# Side-chain preferences of a minibinder against a DUF695 domain-containing protein

The target is a DUF695 domain-containing protein.

Target sequence: MGFLDALFGRSKPVKPDLDQLFGIPSAALTLQAATGFLPTGLGSVCFAAVEGGAFAEVQTQVRALLDADTERGGIPVEASRDDYGYSWLLARHAPEELPDLVNDLHAVNSELEANGFGPQLLCSIVAFRDPEGRSLGLVYLYKRGTFYPMCKLPGQEKRNNPLEIEISNLLRNDLRIESDLSRWFPVWGAPGLDG

Starting binder: SRLRAKLFEFADLSSEEIKEAYEDAIRELRRLAEAGDWDGFDAFAEEALAVIRFLERNGMVNEILEPAFGRFRRAVARLRRLR

The two are predicted to dock like this:
Amino acid sequence: MGFLDALFGRSKPVKPDLDQLFGIPSAALTLQAATGFLPTGLGSVCFAAVEGGAFAEVQTQVRALLDADTERGGIPVEASRDDYGYSWLLARHAPEELPDLVNDLHAVNSELEANGFGPQLLCSIVAFRDPEGRSLGLVYLYKRGTFYPMCKLPGQEKRNNPLEIEISNLLRNDLRIESDLSRWFPVWGAPGLDG
Amino acid sequence: SRLRAKLFEFADLSSEEIKEAYEDAIRELRRLAEAGDWDGFDAFAEEALAVIRFLERNGMVNEILEPAFGRFRRAVARLRRLR
């Protein structure tokens, strides 16, 4: 038996609390007041890139559900795949429509979970940008039910960890922040974090 | 690249569980060394070291894991001298 089998054989399934996503609008107000970060209007859901007819069918159903919402102004949901092997489903809204964006992310996560793809859900991200052009992703870590900030440097596998720590401290009363820094996974392929 | 596809699987493991896996890994390496199974030893050790490098490169090491990884590296070096 190899080491990887021994290591991951210790893991247990987790049932996430998707309602934690609804803390994001409150966090956005704190961010704006303290740092000047504003939503870009981009949100995304990351899931394991497992090809199959059932997986593609659920992705189509989610897109149809969200695209049929005329209250959203008809903005289509996009699907993409990154260089790291993960799949993304992207939702876009005007920056001032952050509550609608959060509703879309919750709906995507809920639909995938309801169709038995909960184990493949990895995270949800809402993208922010400040006046100096720095990017921030508020990452909801699906399997832990916690948030962490990710401030990726454009075009490279590096992050502004001091800024991330600052943001985490600012948001401690708005979001359930991941206290174990080793679980602030780097989502290098995440849409909207390259600036 | 095989570990990049497993990035989020680490979310199901606490730092204590990872630490315990490395403590168990030292015992397994000792067993392999005592059995003279150096091919099995090298394969197991290299897989465990690859995970350490992956976690270090990605900033996924904390105050619980850092000492555990140090102890594991030292154990590998010591056991290889019995070869």

All structures are modeled, and every effect on binding is a computed estimate that has not been tested experimentally.

## 1. E9I + L55Y

As a result of E9I + L55Y, predicted affinity increases greatly over the starting design, and both mutations are kept. Binder I9 still lies against target F8, whose ring probably suits a hydrophobic neighbor better than a charged one. In helix 3, binder Y55 reaches target S182, where leucine had no stable partner, and binder F54 gains target P186. Either mutation could account for the improvement.

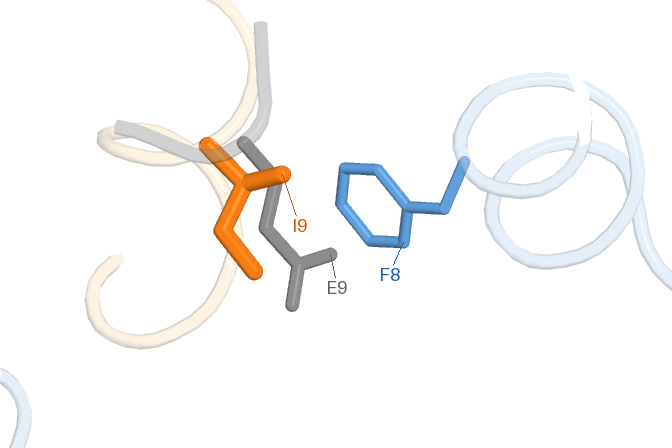
E9I beside target F8, with the old side chain gray, the new one orange and the target blue. Each close-up shows one of several predicted models, with close polar atoms joined by dashes; only those that persist from model to model count as bonds in the text.

## 2. F44Y + M60V

The variant carrying F44Y + M60V is predicted to underperform the best design so far. Binder Y44 keeps the contacts with target G2 and F3. At loop position 60, valine retains target S182 but loses W184 and P186, suggesting that it lacks the necessary reach.

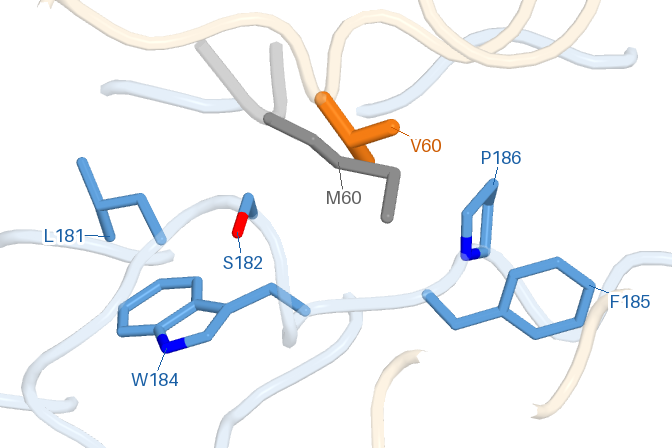
M60V with target S182, W184 and P186.

## 3. S14Y + M60W

In mutant S14Y + M60W, computed binding is sharply diminished. Binder S14 only grazes target D180, S182 and R183, whereas M60 rests against target S182, W184 and P186. Large rings may crowd this region, but the variant cannot be placed reliably, so the cause is unresolved.

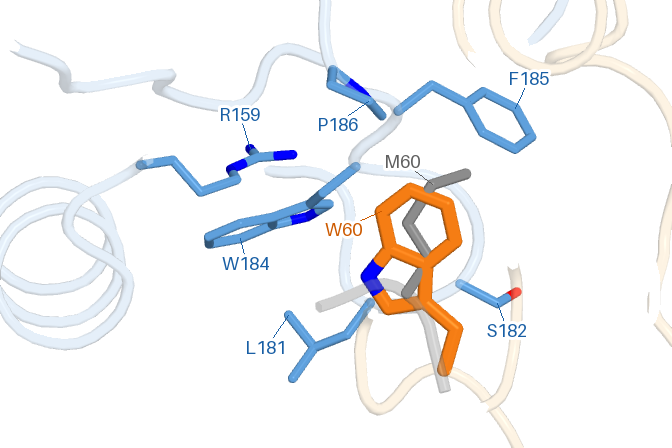
M60W with target L181, S182, W184 and P186.

## 4. F8M + F44E

With F8M + F44E, predicted affinity holds, and neither mutation is adopted. In helix 1, binder M8 keeps target F185 but trades packing against Y86, L122, C123 and V187 for a backbone hydrogen bond to Y86. Binder E44 adds a hydrogen bond to the backbone of target F3. These polar gains may offset the lost packing.

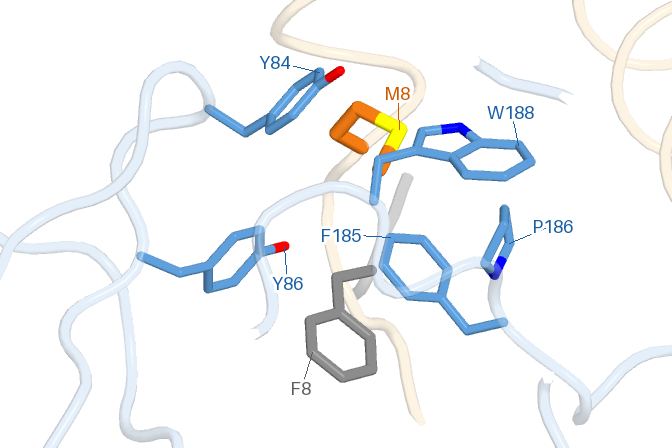
F8M near target Y86 and F185, with the old binder superimposed on the new pose.

## 5. L13F + N58Y

The binder bearing L13F + N58Y is expected to bind far less well than the best design so far. Binder F13 adds target F8, S11 and R183 to leucine's partners, L7 and R10, while binder Y58 extends from target P186 to W188. Although binder M60 loses target P186, the contacts do not readily explain so large a decline.

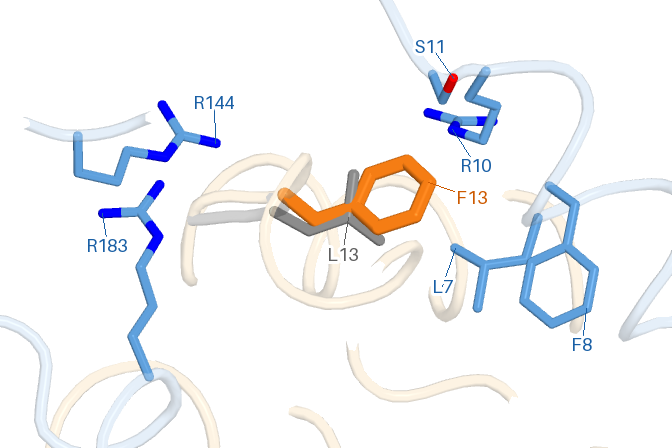
L13F among target L7, F8, R10, S11 and R183.

## 6. F8W + N62L

For mutant F8W + N62L, modeled binding is diminished. Binder W8 retains target Y86 and L122 but loses C123, F185 and V187, perhaps because the larger ring fits poorly. Binder L62 touches target L181, but its side chain cannot replace asparagine's hydrogen bond to target D180.

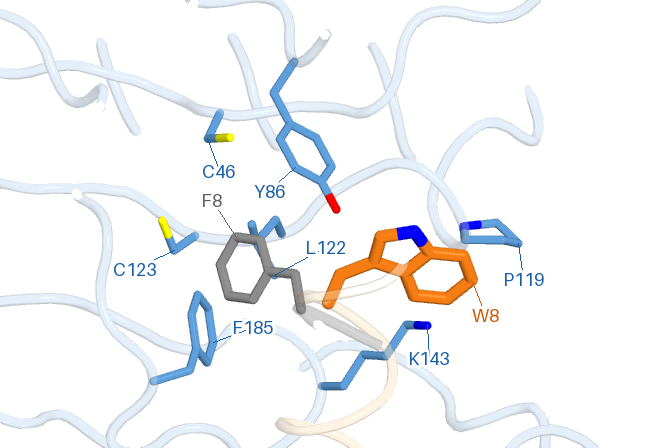
F8W with target Y86, L122, C123 and F185.

## 7. F8Y + E20D

Following F8Y + E20D, computed affinity is about the same, and the variant is set aside. Binder Y8 preserves packing against target Y86, L122, F185 and V187, so the added hydroxyl appears tolerated. Either acid at binder position 20 merely brushes target R10.

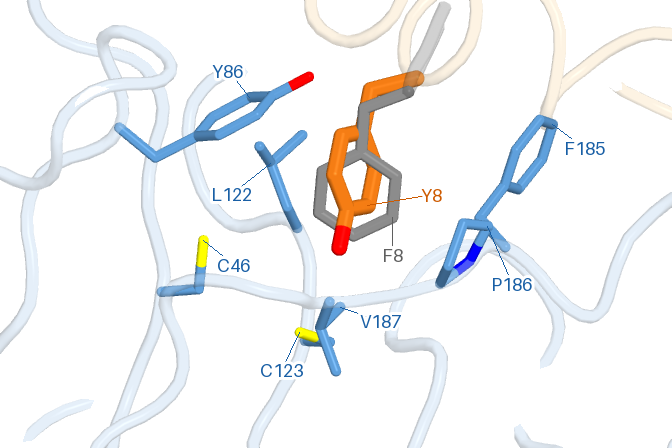
F8Y with target Y86, L122, F185 and V187.

## 8. S15R + A21D

The variant carrying S15R + A21D falls far below the best design so far in predicted binding. In helix 2, binder S15 hydrogen-bonds to target D180 and S182, and binder A21 sits against target R10. The new charges look complementary to D180 and R10, yet no dependable pose emerges. Small size may matter more here than charge.

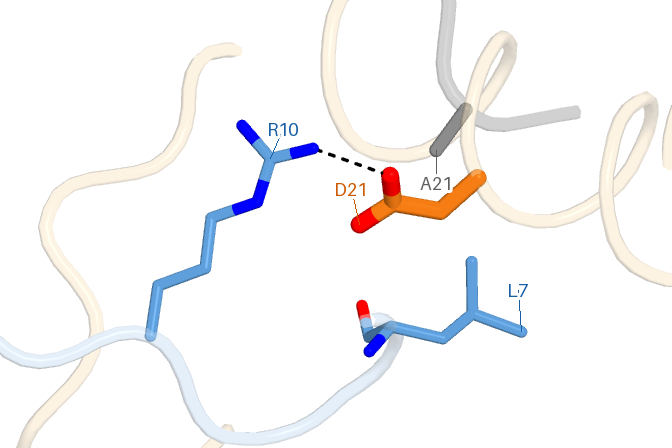
A21D near target L7 and R10.

## 9. Y55R + N58Y

In mutant Y55R + N58Y, predicted binding is weakened. Binder R55 replaces ring packing with a hydrogen bond to the backbone of target S182, and binder Y58 gains target E157 and W188. However, binder S15 loses hydrogen bonds to target D180 and S182, which may outweigh those additions.

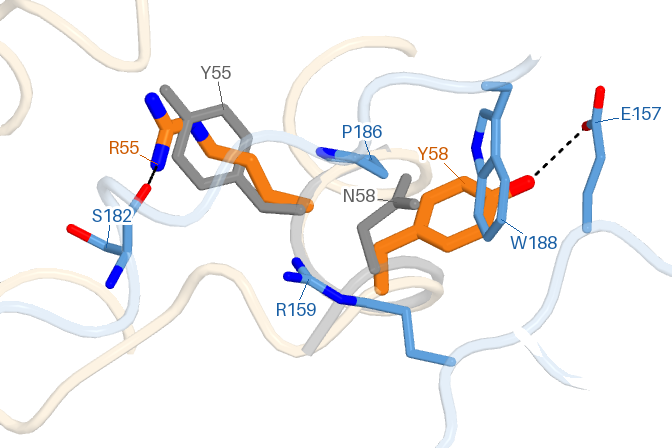
Y55R + N58Y with target E157, S182, P186 and W188.

## 10. S15R + F44Y

As a result of S15R + F44Y, modeled affinity decreases steeply. Binder Y44 again keeps target G2 and F3. Binder R15 still bonds to target S182, but both it and binder N62 lose target D180. Arginine is plausibly too long for the close polar arrangement that serine supports.

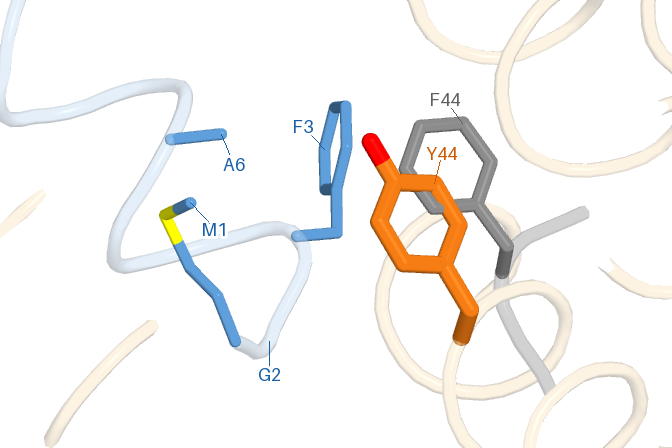
F44Y beside target G2 and F3.

## 11. L7P + D24P

With L7P + D24P, the binder is predicted to underperform the best design so far. Binder position 7 exchanges target F185 for Y84, Y86 and P186, while position 24 loses its salt bridge to target R10. Both prolines fall in helices, which they may distort because they lack a backbone amide hydrogen.

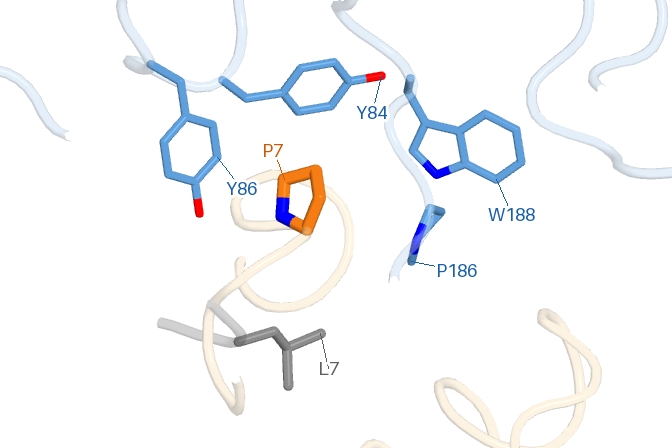
L7P near target Y84, Y86 and P186, with the old binder superimposed on the new pose.

## 12. A5L + A48E

In mutant A5L + A48E, computed binding is preserved, and neither mutation is carried forward. Binder A5 only skims target Y84 and Y86, and leucine finds no lasting partner. Binder E48 swaps packing on target F3 for a hydrogen bond to its backbone. Gains and losses across the interface seem to balance.

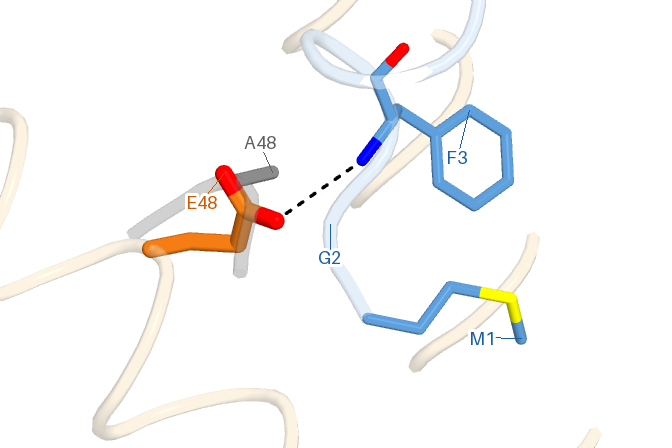
A48E with target M1, G2 and F3.

## 13. L13Y + G59L

With L13Y + G59L, predicted affinity decreases. Binder Y13 hydrogen-bonds to target S11 and the L7 backbone but leaves R10. Binder L59 settles on target S182 while binder M60 loses S182 and P186, suggesting that the added side chain displaces its neighbor.

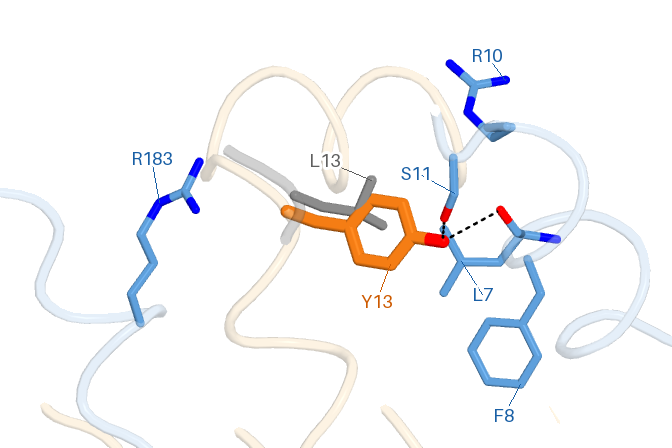
L13Y among target L7, F8, R10 and S11.

## 14. R4H + F44Y

The variant carrying R4H + F44Y is predicted to outperform the best design so far, and replaces it. Binder H4 gives up arginine's salt bridge to target E157, but packs against target Y84, Y86, F185, P186 and W188 and hydrogen-bonds to the P186 backbone. A compact ring probably suits this aromatic surface. Binder Y44 keeps target G2 and F3, and its own contribution is not isolated.

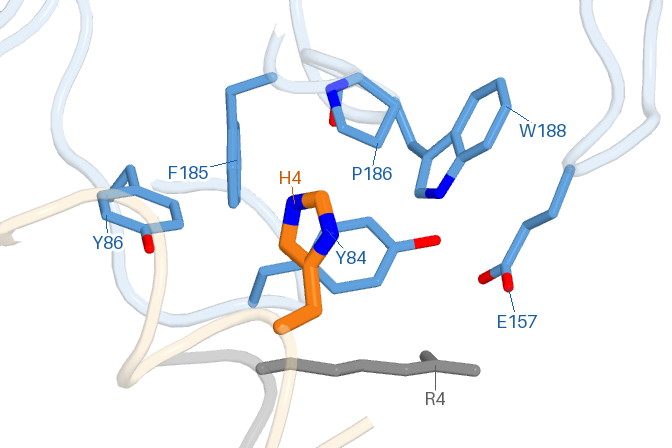
R4H with target Y84, Y86, E157, P186 and W188.

## 15. K6Y + M60L

For mutant K6Y + M60L, modeled binding is greatly diminished. Binder position 6 moves from target F8 to L4, and binder H4 loses target P186 and W188. Binder L60 keeps target S182 but not W184 or F185. As with valine, a branched side chain appears a poor substitute for flexible methionine.

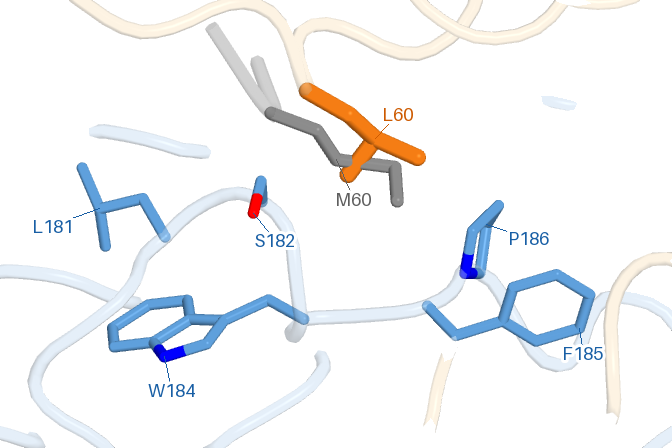
M60L with target S182, W184 and F185.

## 16. K6Y + L7D

As a result of K6Y + L7D, predicted affinity increases, and both mutations are retained. Whereas lysine lay against target F8, binder Y6 sits among target C46, Y86, W88, L122 and V187, hydrogen-bonding to the V187 and W188 backbones. Binder D7, replacing a loosely engaged leucine, touches target F8 and hydrogen-bonds to target Y86.

Helix 1 thus changes partners: binder Y6 occupies much of the site formerly used by binder F8, and binder H4 relinquishes several contacts. Since Y6 lies elsewhere in the preceding variant, this placement may depend on D7, on retaining M60, or on both.

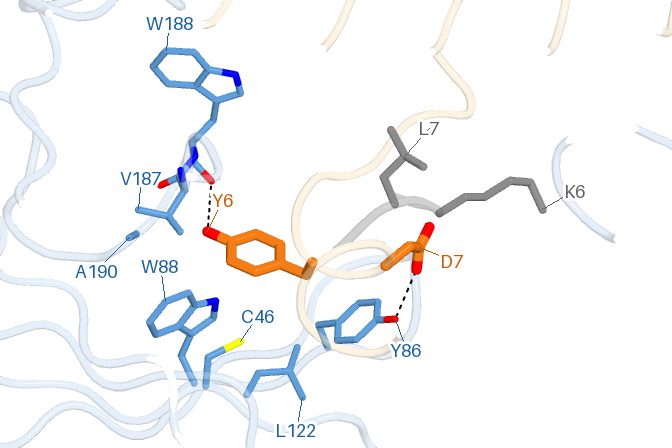
K6Y + L7D near target Y86, W88, L122 and V187, with the old binder superimposed on the new pose.

## 17. F10L + D24Q

The binder bearing F10L + D24Q is expected to bind much more weakly than the best design so far. Binder L10 keeps target L122 but loses target A48 and a backbone hydrogen bond to K143. Neutral Q24 cannot sustain the salt bridge to target R10. Either loss could be responsible.

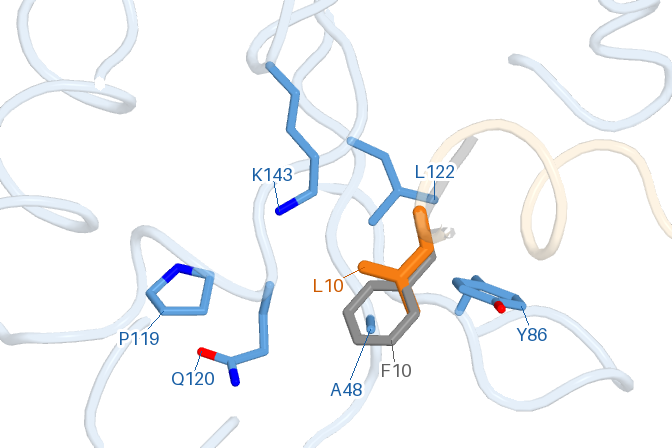
F10L with target A48, L122 and K143.

## 18. E47R + A48L

In mutant E47R + A48L, predicted binding is diminished. Binder E47 hydrogen-bonds to the backbone of target F3 and L4, at the start of a helix, where exposed amides generally favor an acid. Arginine loses these bonds, and binder L48 loses target F3. The pose also shifts, separating binder Y6 from target C46 and W88.

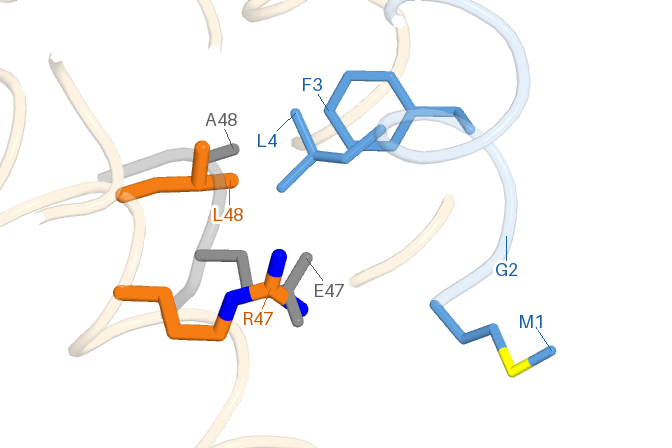
E47R + A48L beside target M1, G2, F3 and L4.

## The resulting design and the target's preferences

The best design overall is variant 16, combining R4H + K6Y + L7D + E9I + F44Y + L55Y. Its interface is modeled with confidence, and its predicted binding far exceeds that of the start.

Final binder: SRLHAYDFIFADLSSEEIKEAYEDAIRELRRLAEAGDWDGFDAYAEEALAVIRFYERNGMVNEILEPAFGRFRRAVARLRRLR

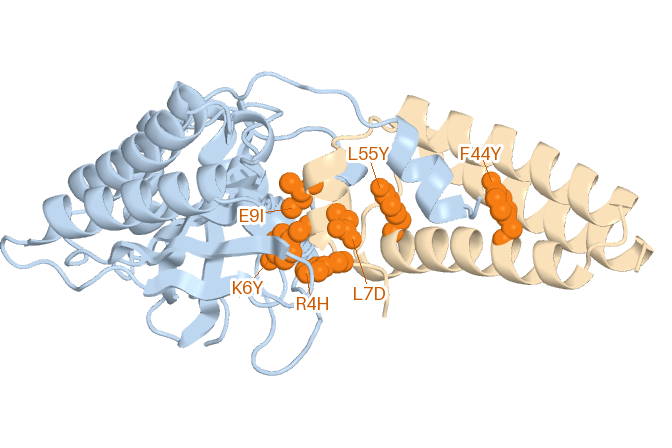
The final complex, with the target pale blue, the binder pale orange and side chains that differ from the start as orange spheres.

Because mutations come in pairs, individual preferences remain inferences. In binder helix 1, the predictions favor aromatic or hydrophobic side chains around target L122, supplied by Y6, I9 and F10, with binder D7 bonding to target Y86. Binder H4 is favored alongside Y44, although it ultimately touches only target Y84.

At the target's N-terminal helix, the models favor binder Y22, A25, Y44, A48 and V51 around target F3, an acid at binder position 47 for the nearby backbone, and another at 24 for target R10. Along target D180 to P186, they favor small polar S15 and N62, aromatic F54 and Y55, and flexible M60 on the binder.

The predictions disfavor variants with branched or bulky replacements for binder M60, arginine at 15 or 47, rings at 13 or 58, leucine at 10, or helical prolines. Added contacts alone do not ensure better predicted binding, particularly when those of binder S15, D24 or M60 are lost in exchange.